Mutations of a nanobody against a tetratricopeptide repeat protein

The starting design is a 117-residue nanobody with no well-defined position on its target, a tetratricopeptide repeat protein. All structures and effects on binding are computed, not measured, and may be mistaken.

Target sequence: MRYERAHGGTEEYYSHGTPAERWERAQLFFGAREYTAAARVLAGLVEETPEQTGPRLLLARAYYHSAQLRRAETELRIIVERDPVEHYARLMLGRTLERQGRHTEAGPHLRIASALTGDFPQD

Starting nanobody: QWQLVESGGGLVQAGGSLRLSCTASGFTVSYNDMGWYRQTAGNEREWVAFILFGGFIFYADSVKGRFTISRDNAKNTVYLQMNSLKPEDTAVYYCAASDFDDDELSWGQGTPVTVSS

Co-folded model of the target and the binder:
């Protein structure tokens, strides 16, 4: 145990396995509410496949729920810049800014997310 | 007060199908992450399927290709369609919900599913 901690860097421990295996492990960590562990696995996946929105969004979720709000914001801004109709990323960005106390910046994102998700009832 | 009411559990033969329903009150399912967990006697609850706000869907490996999670926003209801059921799917199934600002899950009371061989 102590020997492995001394030799196993955090990144190497969380980067073990194929991308598919790591994606499944990240989902298991996320479902178990182990958000810090999920984020460590997902960060490696995002680095290897930076164009993929799925892993990046789940990474941002894991950062959000583990209170790594600046990291969450960084990933969410990447998603929103690439895909302005990514409704979930816009909501998360607004909520992430609110948790940082940046309410003026958050408002427009939250309003856009609300409009894009169709939360207005149909008559 | 968030409330979740599961239904649709029961006894079914192996290879059969069931559809579980989870009707929410006190909140809107389309604005929240929704999921299904299951628990067998003497074990911890295990994650089965999750549908995030925004539509991302995740399944445990043991149910991929057999189970489908979906939601009906007009009925404020989440479904778990369970096909090709196996005896090892026997468990109490729980609906769960998570708000963005609350990292704790809200749970239903569970609906038992028994798959006979």
């Amino acid at each position: 145990m102590r020997y492995e901690r001394a030799h196993g860097g955090t990144e190497e421990y969380y980067s073990h396995g194929t991308p598919a295996e790591r994606w499944e492990r990240a989902q298991l960590f996320f479902g178990a509410r182990e958000y810090t562990a999920a984020a460590r696995v997902l960060a490696g996946l995002v680095e290897e496949t930076p164009e993929q929105t799925g892993p990046r969004l789940l990474l941002a979720r894991a950062y959000y729920h583990s209170a790594q709000l600046r990291r969450a914001e960084t990933e969410l801004r990447i998603i929103v810049e690439r895909d302005p109709v990514e409704h979930y990323a816009r909501l998360m960005l607004g909520r992430t800014l609110e948790r940082q106390g940046r309410h003026t910046e958050a408002g427009p994102h939250l309003r856009i997310a609300s409009a894009l998700t169709g939360d207005f009832p149909q008559d | 007060q968030w409330q979740l009411v599961e239904s649709g559990g029961g006894l079914v033969q192996a290879g059969g199908s069931l559809r579980l329903s989870c009707t929410a009150s006190g909140f809107t399912v389309s604005y929240n992450d929704m999921g299904w967990y299951r628990q067998t006697a003497g074990n911890e609850r295990e994650w089965v399927a999750f549908i995030l706000f925004g539509g991302f869907i995740f399944y445990a490996d043991s149910v991929k290709g057999r189970f489908t999670i979906s939601r009906d926003n007009a009925k404020n209801t989440v479904y778990l369609q369970m096909n090709s059921l196996k005896p090892e799917d026997t468990a109490v199934y729980y609906c769960a919900a998570s708000d963005f600002d609350d990292d704790e899950l809200s749970w239903g009371q569970g609906t038992p599913v028994t798959v006979s061989s």

Residues are numbered sequentially along each chain, not by an antibody scheme. Each step mutates the best design so far, called the reference, and is compared with it.

Step 1 makes Phe56→Trp/Phe100→Leu, enlarging an aromatic side chain in the CDR2 loop and removing a ring from CDR3. Neither original residue has assignable contacts. The pair is computed to be unfavorable, and with the variant's position also uncertain, no structural reason is evident.

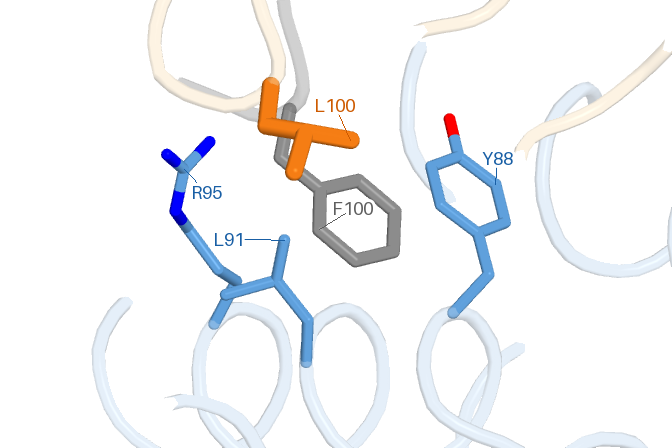
Phe100→Leu with target Tyr88, Leu91 and Arg95, the old binder overlaid on the new pose; close-ups show old side chains in gray, new ones in orange and target residues in blue. In every panel, a dashed line is a polar contact in that particular model; the description keeps to bonds found in a majority of the models.

Step 2, Asp101→Glu, lengthens an acidic CDR3 side chain by one methylene. Predicted binding is essentially unchanged. The nanobody still lacks a settled position, and the starting design remains the reference.

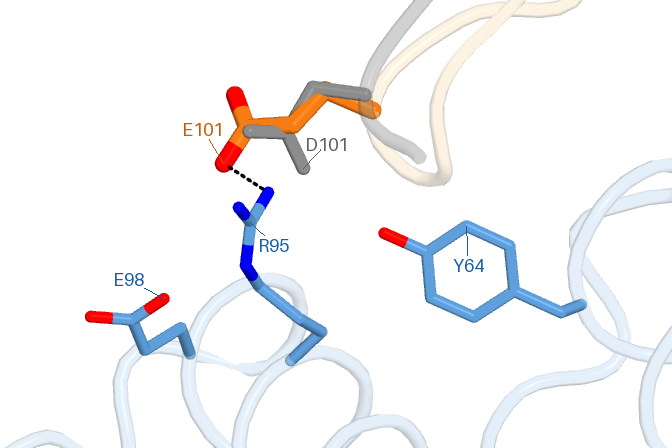
Asp101→Glu with target Tyr64, Arg95 and Glu98.

In step 3, Phe58→Leu/Asp103→Phe removes a ring from CDR2 and puts one in place of a CDR3 charge. The calculation disfavors the variant and offers no reliable contacts to explain why.

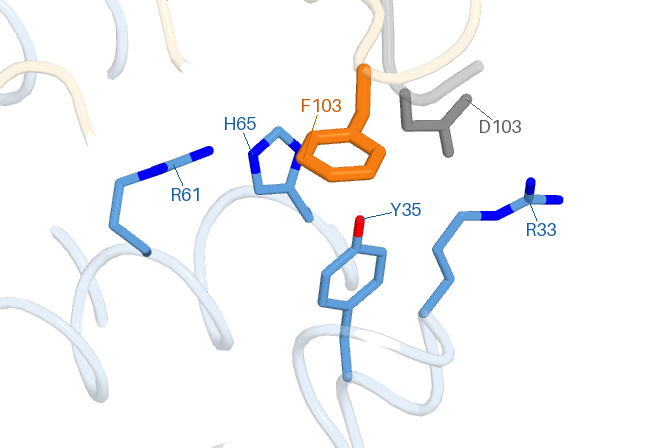
Asp103→Phe with target Arg33, Tyr35, Arg61 and His65.

Step 4 combines Leu52→Met/Asp99→Phe/Phe100→Leu/Asp103→Tyr, chiefly making CDR3 less acidic and more hydrophobic. The result is a poorer predicted binder, again without a defined docking site.

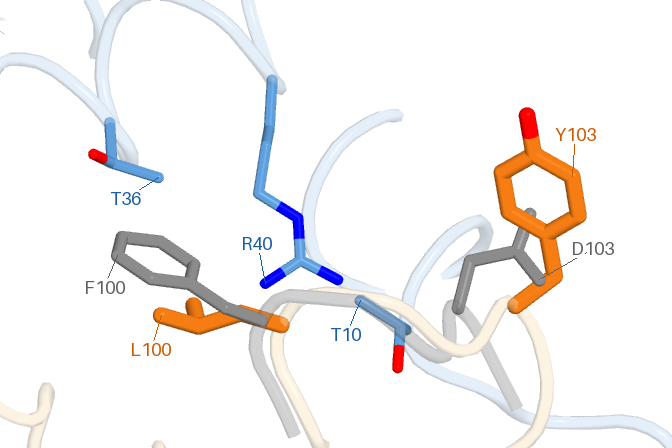
Phe100→Leu/Asp103→Tyr with target Thr10, Thr36 and Arg40, the old binder overlaid on the new pose.

Step 5, Phe53→Gln, exchanges a CDR2 ring for a polar amide. It is computed to be unfavorable. This suggests that hydrophobic bulk is useful here, although neither structure is certain enough to identify a partner.

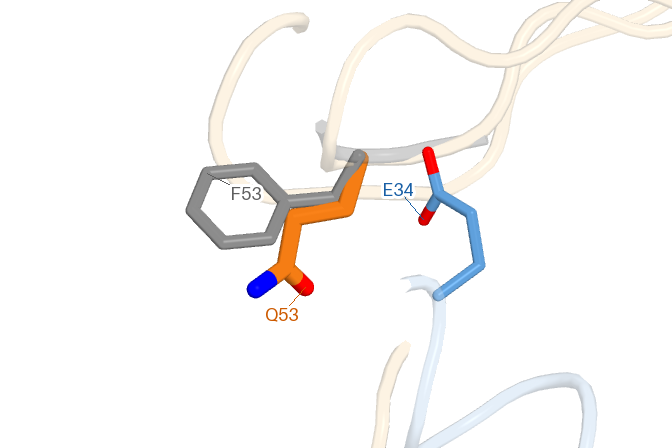
Phe53→Gln with target Glu34, the old binder overlaid on the new pose.

Step 6 introduces Ser30→Glu/Phe50→Arg, placing an acid in CDR1 and a base in CDR2 at positions with no established contacts. The pair is predicted to stabilize the complex and is carried forward. The nanobody now docks in a defined way. Its Arg50 hydrogen-bonds to the backbone of target Phe30 and lies against target Gly31, despite the nearby positive charge of target Arg33. Binder Glu30 has no lasting contact, so the arginine's hydrogen bond, which phenylalanine cannot make, is a plausible cause, but the mutations are not tested separately.

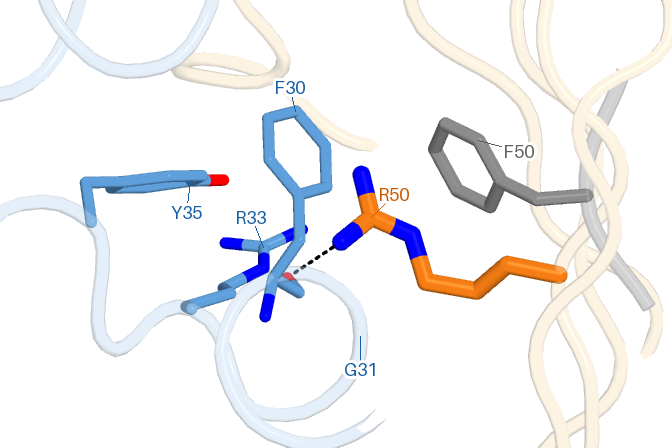
Phe50→Arg with target Phe30, Gly31, Arg33 and Tyr35.

Step 7 makes Tyr31→Gly/Arg50→Phe/Phe58→Leu/Asp101→Glu. In the new reference, binder Phe58 rests on target Gln27, Phe30, Gly31 and Leu58, while Tyr31 grazes target His87 and Asp101 just reaches target Tyr64, His65 and Arg95. The set is disfavored by the calculation. Docking becomes uncertain again, possibly because the arginine's hydrogen bond and the Phe58 ring are removed together.

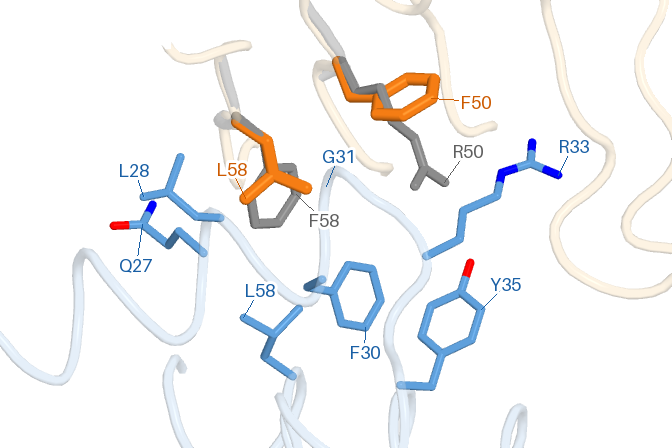
Arg50→Phe/Phe58→Leu with target Gln27, Phe30, Gly31 and Leu58, the variant overlaid on the reference pose.

Step 8, Tyr31→Asp/Arg50→Phe/Phe58→Leu/Asp101→Glu, replaces the same residues but puts an acid at position 31. It too is a poorer predicted binder with no settled position. The shared mutations may be responsible, though both variants also lose Tyr31.

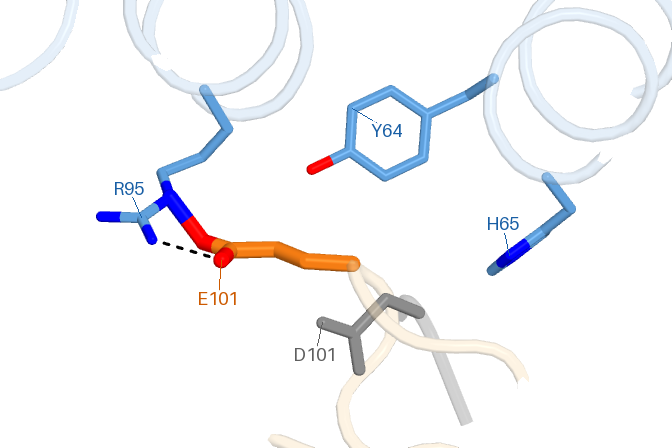
Asp101→Glu with target Tyr64, His65 and Arg95.

Step 9 swaps aromatic for aliphatic side chains through Tyr31→Leu/Phe53→Ile/Phe58→Val/Phe100→Met. Binder Phe53 lies against target His87 and Tyr88. Binder Phe100 covers target Tyr88, Leu91, Met92 and Arg95, with backbone hydrogen bonds to target Arg61 and His65. The combination is predicted to destabilize the complex. Leu31 reaches target Thr117 and Asp119, and binder Trp47 gains a hydrogen bond to the target Gly31 backbone. However, Ile53 retains only target Tyr88, Val58 only target Gln27 and Gly31, and Met100 loses the bond to target Arg61. Broad rings probably cover these helices better, though no single mutation is isolated.

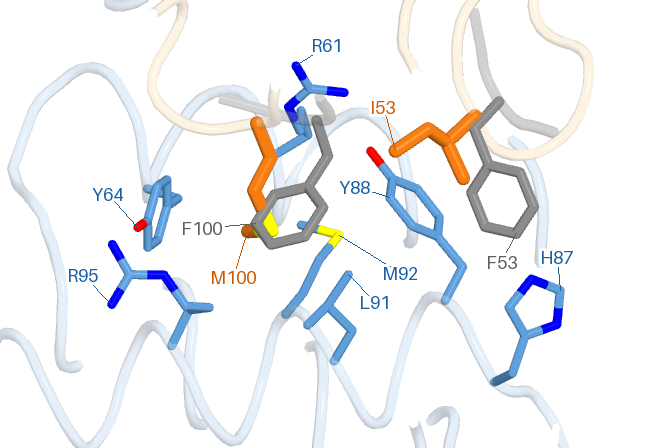
Phe53→Ile/Phe100→Met with target Arg61, His87, Tyr88, Leu91, Met92 and Arg95.

Step 10, Arg50→Phe/Leu52→Phe, replaces two residues that both touch target Phe30. It is computed to be strongly unfavorable. No dependable docking remains, perhaps because the hydrogen bond is gone and two neighboring rings crowd the site.

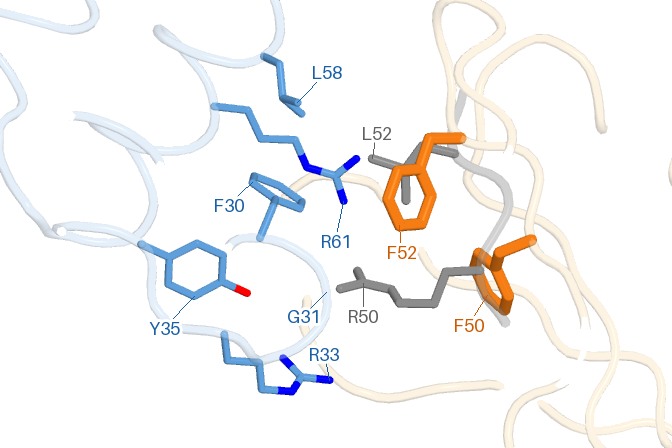
Arg50→Phe/Leu52→Phe with target Phe30, Gly31, Leu58 and Arg61.

Step 11 makes Phe58→Gly/Asp102→Ser. The ring sits on the patch around target Gln27 and Phe30, and the aspartate forms a salt bridge with target Arg33 and a hydrogen bond with target Tyr35. The variant is a much poorer predicted binder and cannot be placed reliably. Glycine leaves no side chain to cover the patch, a likely cost that this step cannot separate from the loss of the acid.

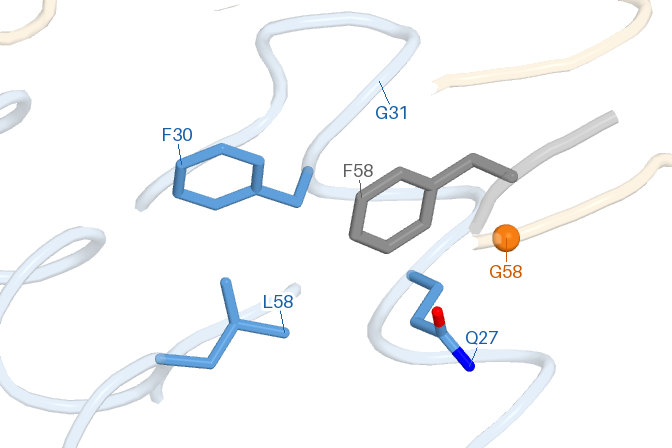
Phe58→Gly with target Gln27, Phe30, Gly31 and Leu58.

Step 12 applies Glu30→Ser/Asn32→Tyr/Arg50→Phe/Asp99→Ser. Of the residues replaced, only Arg50 touches the target consistently. The calculation disfavors the set. Binder Tyr31 gains target Phe120 and Ser99 brushes target His65, but Phe50 finds no steady partner. Binder Phe56 also leaves target Leu58, and Phe100 loses its bond to target Arg61. Every variant restoring Phe50 has fared worse, which points to a role for the arginine without isolating it.

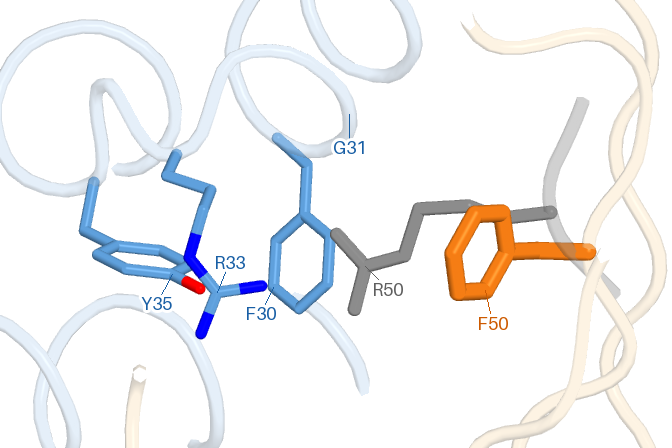
Arg50→Phe with target Phe30, Gly31, Arg33 and Tyr35.

Step 13 makes Tyr31→Phe/Asp99→Ser/Asp102→Ser/Glu104→Asp. Tyr31 only grazes target His87, Asp102 engages target Arg33 and Tyr35, and the other two have no lasting contacts. This set is favored by the calculation and becomes the reference. The nanobody shifts, seating Phe31 on target His87, Tyr88 and Thr117. Binder Glu30 and Arg71 now hydrogen-bond to target Tyr88, and Phe53 reaches target Met92. In exchange, Ser102 merely brushes target His65, Arg50 loses its backbone partner, and Trp47 leaves target Gly31 and Ala32. Better packing of the less polar ring may drive the gain, but the mutations share the credit. The Asp102 salt bridge is evidently dispensable in this setting.

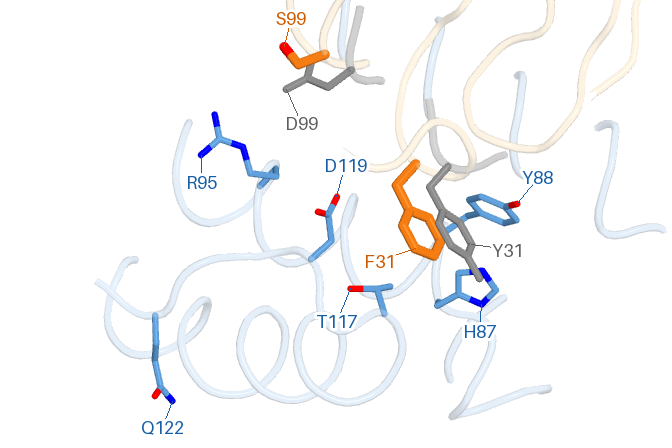
Tyr31→Phe/Asp99→Ser with target His87, Tyr88, Arg95 and Thr117.

Step 14, Asn32→Gly, removes a CDR1 side chain that has no consistent target contact. It is predicted to stabilize the complex greatly and is kept. The glycine has no steady contact either, but the interface adjusts. Binder Phe31 moves from target His87 to Leu91, and Trp47 settles on target Gln27 and Leu28, while Leu52 and Phe56 release target Phe30 and Leu58, respectively. The effect appears indirect: glycine's backbone freedom may let the loop seat its neighboring ring better.

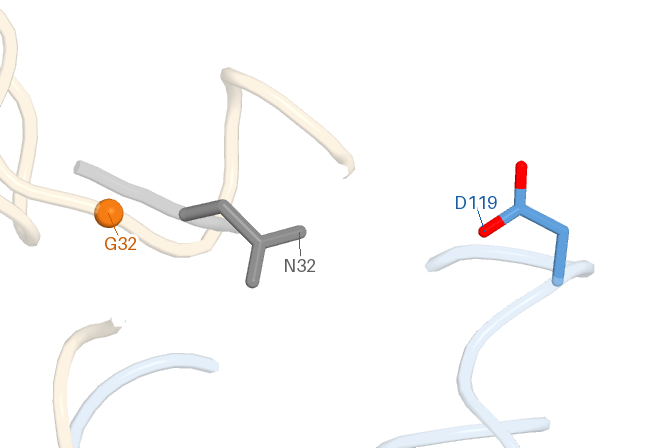
Asn32→Gly with target Asp119.

Step 15 makes Phe31→Asp/Asp101→Glu. Phe31 lies on target Leu91 and Thr117, while Asp101 contacts target Tyr64 and forms a salt bridge with target Arg95. The pair is computed to be highly unfavorable. Glu101 keeps the salt bridge, but Asp31 has no stable contact. The nanobody shifts, breaking the bonds from its Glu30 to target His87 and Tyr88 and lifting Trp47 off target Gln27. A charge facing a largely nonpolar patch is the likelier cause.

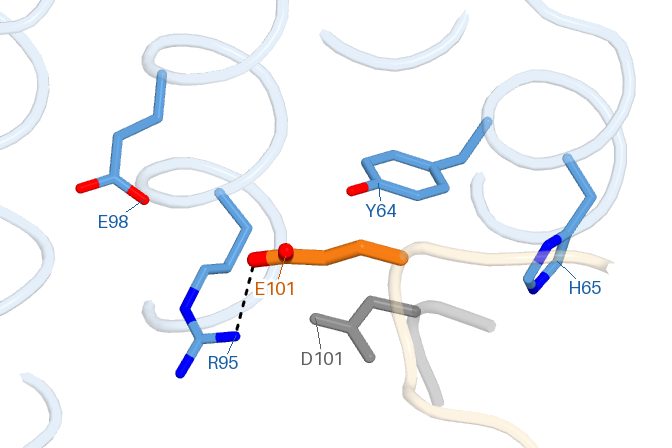
Asp101→Glu with target Tyr64, His65, Arg95 and Glu98.

Step 16 introduces Gly54→Pro/Asp101→Tyr/Ser102→Arg/Asp104→Gly. Apart from Asp101, paired with target Arg95, the old residues touch only lightly: Gly54 at target Leu57 and Tyr88, Ser102 at target His65, and Asp104 at target Arg33. The calculation strongly disfavors the variant, and its docking is undefined. Trading acids for a base near target arginines may be costly, and proline may distort CDR2.

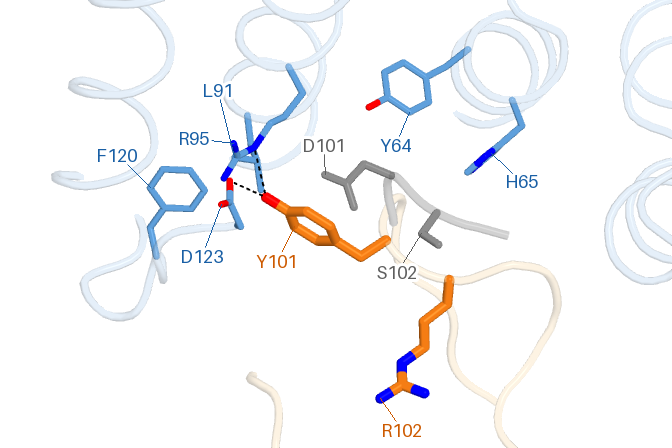
Asp101→Tyr/Ser102→Arg with target Tyr64, His65, Leu91 and Arg95.

The best design is that of step 14, a far better predicted binder than the start, with a confidently modelled interface. It carries Ser30→Glu/Tyr31→Phe/Asn32→Gly/Phe50→Arg/Asp99→Ser/Asp102→Ser/Glu104→Asp.

Final sequence: QWQLVESGGGLVQAGGSLRLSCTASGFTVEFGDMGWYRQTAGNEREWVARILFGGFIFYADSVKGRFTISRDNAKNTVYLQMNSLKPEDTAVYYCAASSFDSDDLSWGQGTPVTVSS

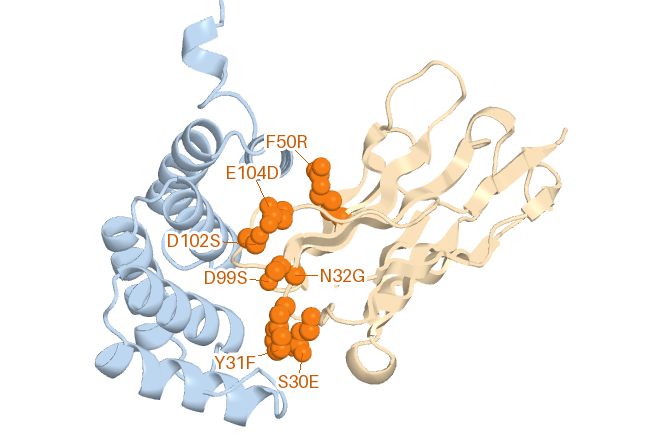
The final complex, with the target in pale blue, the binder in pale orange and side chains that differ from the start as orange spheres.

The predictions favor a binder that lays aromatic rings across the target's helices. Binder Phe31, Phe53 and Phe100 together cover target Tyr88, Leu91, Met92 and Thr117, while Trp47, Phe56 and Phe58 cover the region of target Trp23, Gln27 and Leu28. Glycine at binder position 32 is the one gain traced to a single mutation.

The favored design surrounds these rings with matched polar groups. Its Arg50 hydrogen-bonds to target Gln27, and its Glu30 to target His87 and Tyr88. Binder Asp33, Asp101 and Lys64 form salt bridges with target Arg61, Arg95 and Glu24, respectively, and the CDR3 backbone bonds to target Arg33, Arg61 and His65. Judging mostly from combined mutations, the predictions disfavor an acid at binder position 31, phenylalanine at 50, loss of the rings at 53, 58 or 100, and a more positive CDR3 together with proline at 54.